A phenylalanine flanked by a lysine marks this site on a CHY-type domain-containing protein from Debaryomycetaceae, with a leucine, an isoleucine and several glutamates nearby. The structures and binding effects described here may be plausible, but all are computed and none is measured.

The target, possibly one domain of the full protein: MTKSEFQIQKISPNISLIGQLVDNHTRCTHYHTKLDIIAIKFKCCNNYYPCFKCHQESTNHEPDRFDKNDNTTKAVLCGNCVNELTVTEYLNCGYTCTYCGGQFNPGCSLHYEIYFNN

The starting minibinder, of 69 residues: SRLEKILAHPEMPPSDGLWYARFAIRRGASRSDLEAIREYLRRLKREGEAPPEADEVRRMADAALRRLN

The binder meets the target through its first two helices and the loop between them. Each candidate is built on, and compared with, the best design so far. Edited residues always belong to the binder.

## Candidate 1

E11R changes a loop glutamate resting on target L110, and S15A trims a serine grazing target K53. Predicted binding is reduced, and the starting design stays. No reliable pose emerges, and the sparse original contacts do not explain the loss.

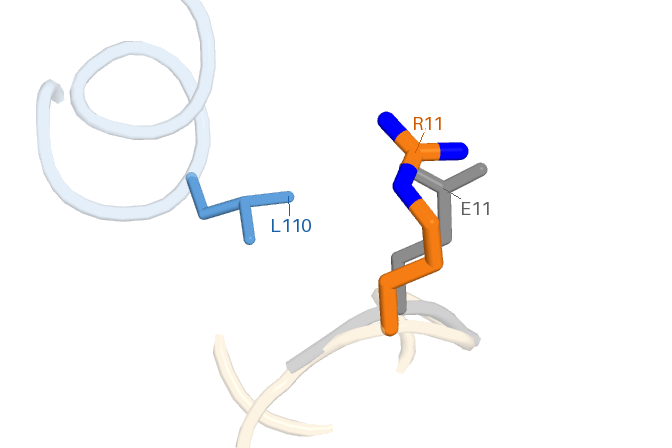
E11R beside target L110, with the old side chain gray, the new one orange and target residues blue. The close-ups each come from a single predicted structure, whose polar contacts are dashed; the description keeps to bonds found in a majority of the models.

## Candidate 2

R2W replaces a first-helix arginine that lies against target R65, E113 and I114 and hydrogen-bonds to N117 and nearby backbone. The edit is predicted to be advantageous and is kept. The pose shifts, placing the tryptophan on target F52 and P63. Relieving repulsion between two arginines and covering nonpolar surface probably outweigh the lost hydrogen bonds.

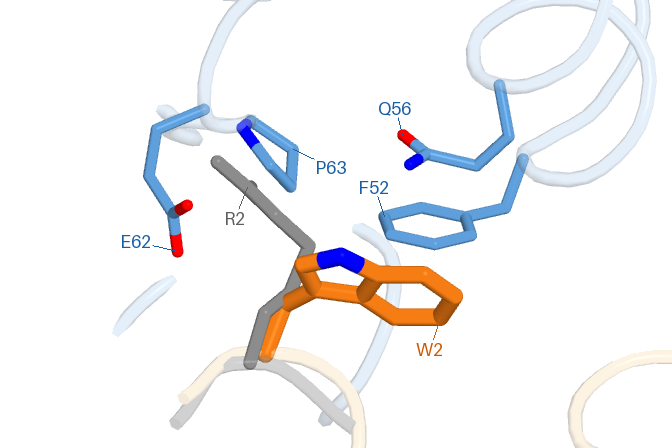
R2W with target F52, Q56, E62 and P63.

## Candidate 3

D16H, F23Y, R26Y and R27L alter the second helix. Binder D16 hydrogen-bonds to target Y31 and H111 and forms a salt bridge with K53. F23 lies on target Q56 and E57, R27 bonds to target backbone, and R26 has no lasting partner. Predicted binding is greatly reduced, and the set is dropped. The pose is uncertain, but lost polar bonds are a plausible cause.

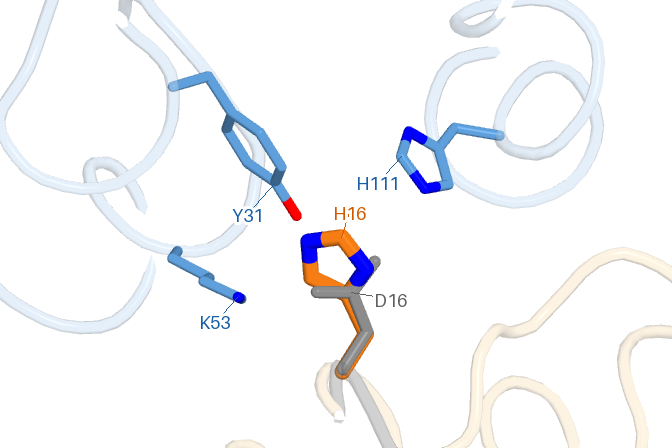
D16H with target Y31, K53 and H111.

## Candidate 4

I6P, E11Y, W19Y and Y20N change four packing residues: I6 meets target F52 and I114, E11 meets L110, W19 meets K53 and E57, and Y20 meets F52 and K53. The combination is predicted to be severely damaging and is discarded. No dependable pose results. Proline may distort the first helix while the smaller residues at 19 and 20 cover less surface.

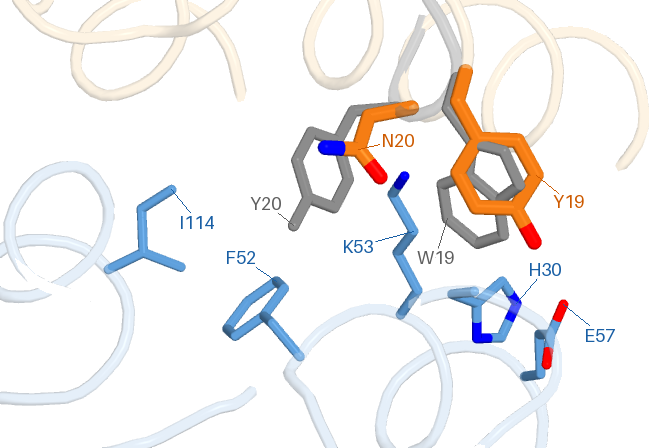
Y20N and W19Y near target F52, K53 and E57.

## Candidate 5

S1G alters the free first residue, and I6S replaces the isoleucine against target F52 and I114. With predicted binding sharply reduced, neither edit is kept. The binder cannot be placed reliably; a small polar serine is probably a poor partner for those two nonpolar side chains.

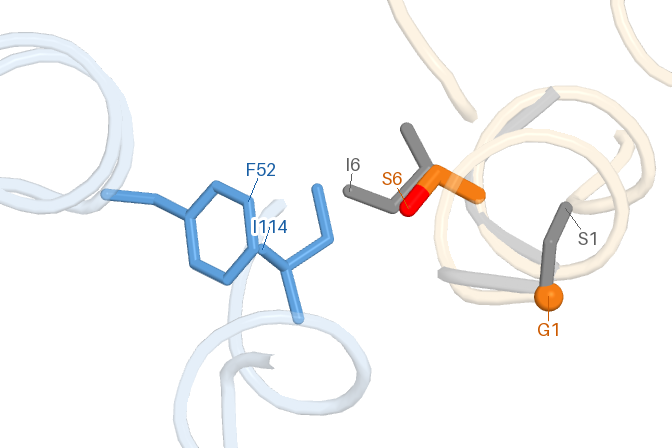
I6S and S1G, with target F52 and I114.

## Candidate 6

H9M replaces a loop histidine that touches target E113 and bonds to the L110 backbone, while Y20T removes a ring from target F52 and K53. Predicted binding is improved, and both edits carry forward. M9 lies along target E113 and I114, T20 only brushes F52 and Q56, and binder W2 trades F52 for E62, R65 and I114. Added packing around I114 may help, though neither edit is tested alone.

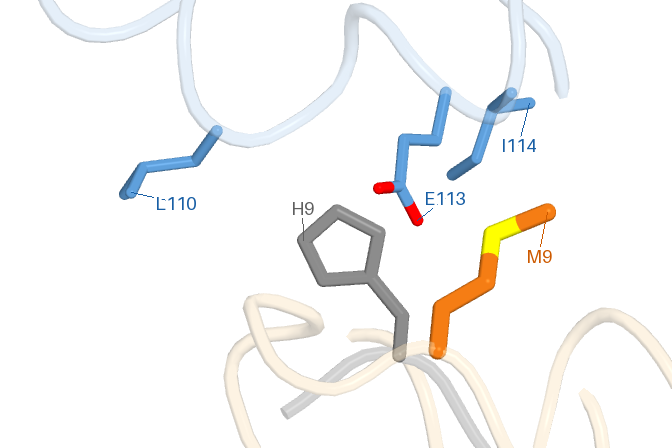
H9M with target L110, E113 and I114.

## Candidate 7

I6V, E11I, M12I and D16R come together. I6 now lacks a stable contact, E11 skims target S109 and L110, M12 rests on target I114, and D16 retains its polar bonds. The set is predicted to be highly damaging and is dropped. Without a trustworthy pose, the likeliest explanation is that arginine puts bulk and positive charge beside target K53.

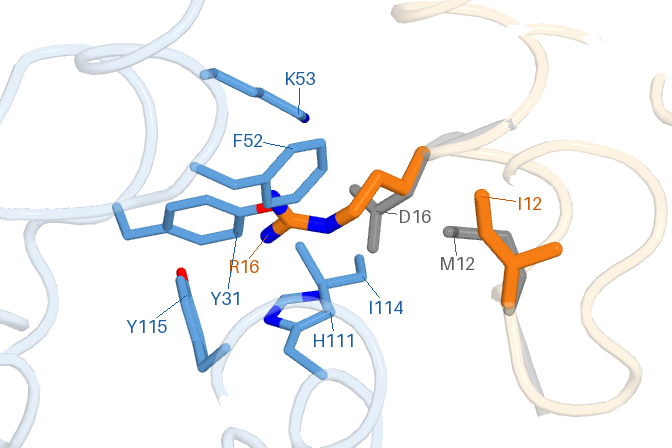
D16R and M12I near target Y31, K53, H111 and I114.

## Candidate 8

M9Q, E11W and P13L rework the loop, where M9 contacts target E113 and I114, E11 grazes S109 and L110, and P13 sits on L110. Predicted binding is much reduced, so the loop stays as it was. W11 spreads across target L110, H111, E113 and I114, but Q9 keeps only E113 and L13 loses contact. The new tryptophan apparently cannot make up for the lost methionine packing or proline rigidity.

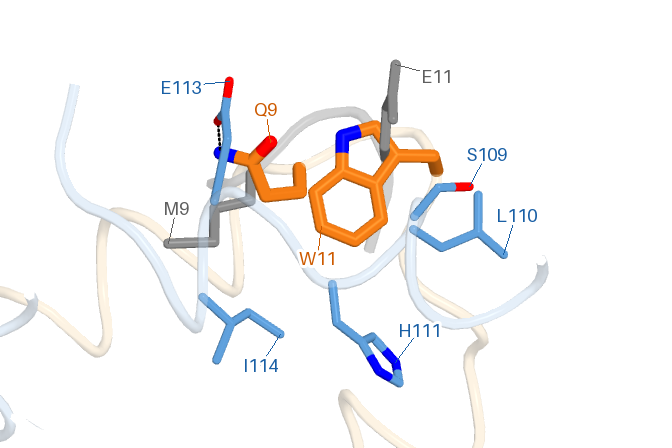
E11W and M9Q with target L110, H111, E113 and I114.

## Candidate 9

E11R, D16N and R27Y affect the light touch on target L110, the bonds to target Y31, K53 and H111, and the bonds to the target backbone at Q56, E57 and T59, respectively. This candidate is predicted to be strongly damaging and is set aside. Its pose is unresolved. Asparagine cannot form the salt bridge, and tyrosine offers fewer hydrogen-bond donors than arginine; either could matter.

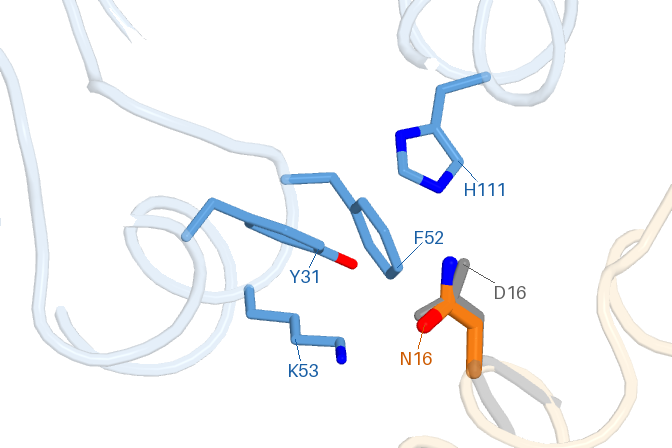
D16N with target Y31, F52, K53 and H111.

## Candidate 10

D16V changes the same aspartate, W19E replaces a ring against target H30, K53 and E57, and T20M lengthens a residue just reaching target F52 and Q56. Predicted binding is reduced by a wide margin, and nothing is retained. New contacts are uncertain, but valine has no polar side-chain group, and glutamate may repel target E57.

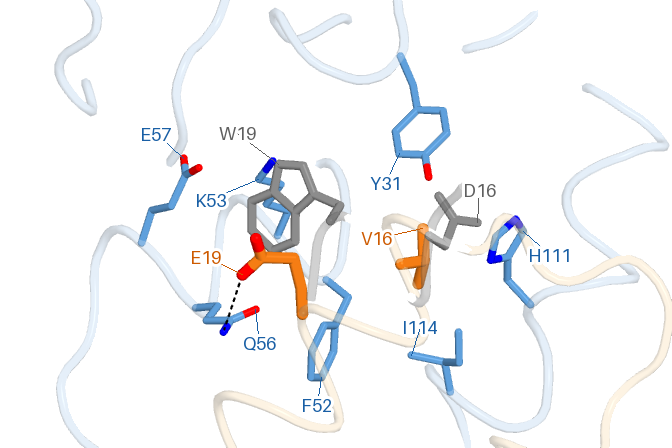
D16V and W19E near target Y31, K53, E57 and H111.

## Candidate 11

E11L and P13A alter two loop residues beside target L110, and D16N neutralizes the partner of target K53. Together they are predicted to be very damaging and are dropped. No clear pose is found. Asparagine nearly matches aspartate in shape, so charge may be what counts, although the loop edits could share the blame.

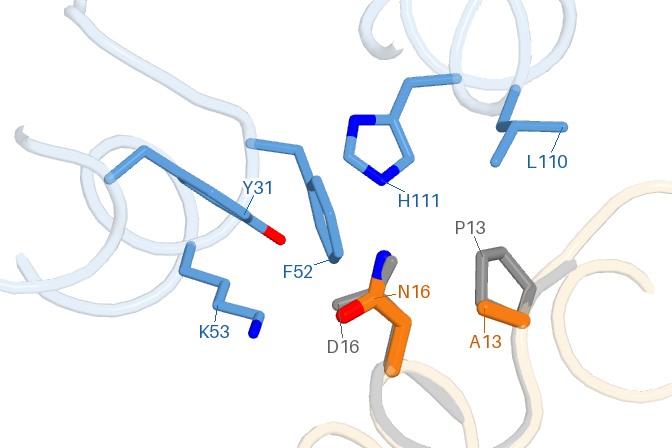
D16N and P13A near target Y31, K53, L110 and H111.

## Candidate 12

W2R and T20Y restore starting residues, alongside M9K and P14V. W2 contacts target E62, P63, R65 and I114, M9 contacts E113 and I114, T20 is marginal, and P14 has no regular partner. Predicted binding is heavily reduced, leaving the best design so far in place. The pose is unreliable, but candidate 2 suggests that losing the tryptophan contributes.

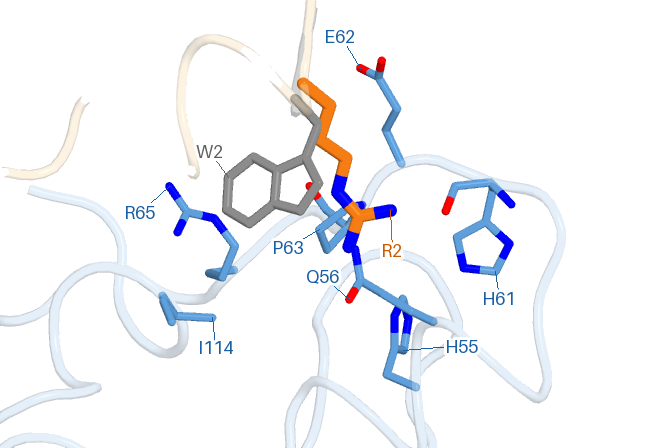
W2R near target E62, P63, R65 and I114.

## Candidate 13

K5D reverses a positive charge near target R65, and M9K replaces the methionine on target E113 and I114. S15D and A54V change residues without lasting contacts. The four are predicted to be advantageous and are adopted. D5 forms a salt bridge with target R65, and K9 another with E113. Binder W2 leaves target E62 but gains F52, Q56 and a hydrogen bond to the I114 backbone. Better charge matching is the likely reason.

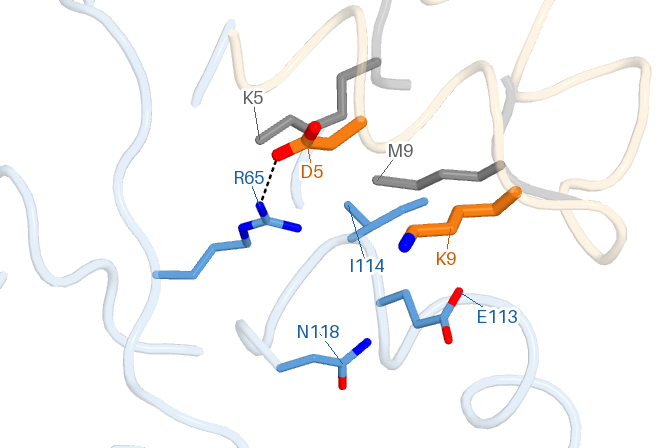
M9K and K5D with target R65, E113 and I114.

## Candidate 14

E4A and P52S change residues that do not engage the target, and E11I replaces a glutamate at the edge of target L110. Predicted binding is improved, and all three are kept. I11 touches L110 just as lightly, so the contacts do not explain the gain.

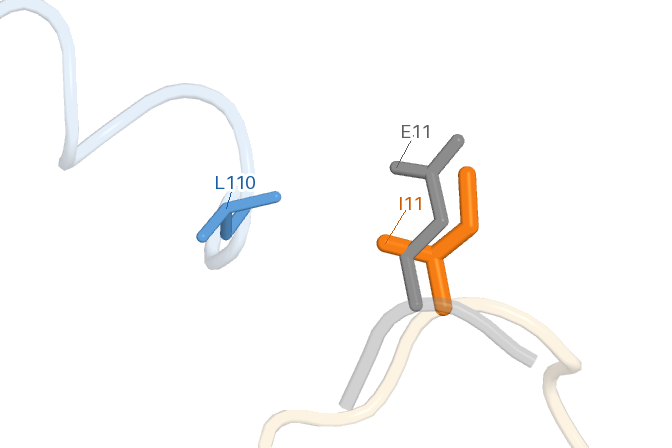
E11I beside target L110.

## Candidate 15

F23E alone replaces the ring lying on target Q56 and E57. It is predicted to be severely damaging, so F23 remains. No convincing pose forms; glutamate probably sacrifices packing while bringing a like charge toward E57.

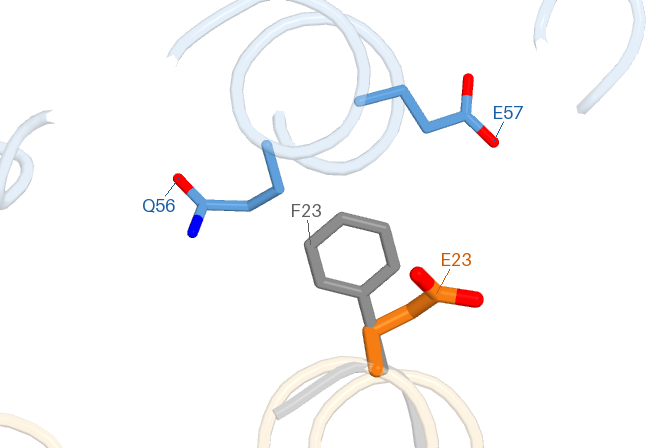
F23E with target Q56 and E57.

## Candidate 16

K9N, M12G, D16L and F23W all change contact residues. K9 rests on target E113, M12 on I114 and F23 on Q56 and E57, while D16 bonds to Y31, K53 and H111. Predicted binding is greatly reduced, and the edits are discarded. The pose is unclear, but leucine cannot supply those bonds, and glycine may loosen the loop.

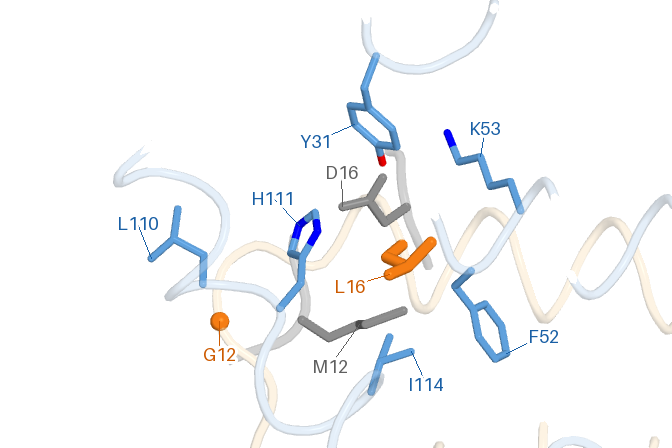
D16L and M12G near target Y31, K53, H111 and I114.

## Candidate 17

W19E and F23I remove two rings: W19 spans target F52, K53, Q56 and E57, and F23 shares the last two. The pair is predicted to be highly damaging and is not kept. The binder has no well-defined placement. Lost aromatic packing and an acid near target E57 are both plausible causes.

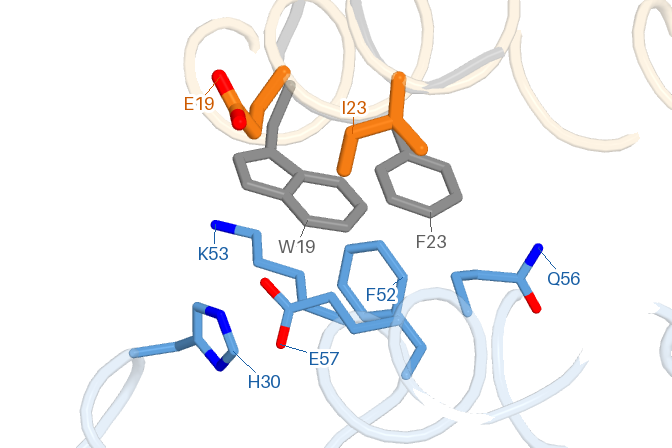
W19E and F23I near target F52, K53, Q56 and E57.

## The resulting design

Candidate 14 is the overall best, with a confidently modelled interface and predicted binding greatly improved over the start. It carries R2W, E4A, K5D, H9K, E11I, S15D, Y20T, P52S and A54V.

Its sequence: SWLADILAKPIMPPDDGLWTARFAIRRGASRSDLEAIREYLRRLKREGEAPSEVDEVRRMADAALRRLN

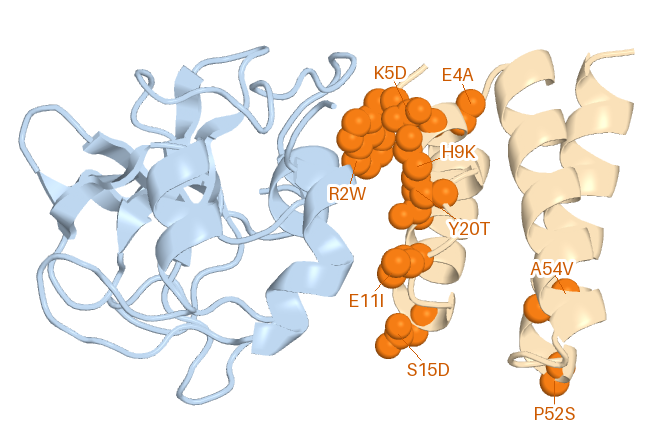
The final complex, with the target pale blue, the binder pale orange and side chains that differ from the start as orange spheres.

On the binder's first helix, the predictions favor tryptophan at position 2, against target F52, Q56, P63, R65 and I114; this is the only gain traced to a single edit. They also favor nonpolar I6 and M12 on target I114, and P13 on target L110. An acid at 5 suits target R65 and a lysine at 9 suits target E113, although these arrive together and only the first salt bridge persists in the final model.

On the second helix, the predictions favor aspartate at 16, bonded to target Y31, K53 and H111. Every candidate replacing it fares far worse, though always with other edits present. Aromatic W19 and F23 cover the target helix from F52 to E57, and R27 donates hydrogen bonds to target T59 and N60. Position 20 does not appear to need a ring.

The predictions argue against positive charge facing target R65, acids at binder positions 19 or 23, serine or proline at 6, and any loss of the aspartate at 16.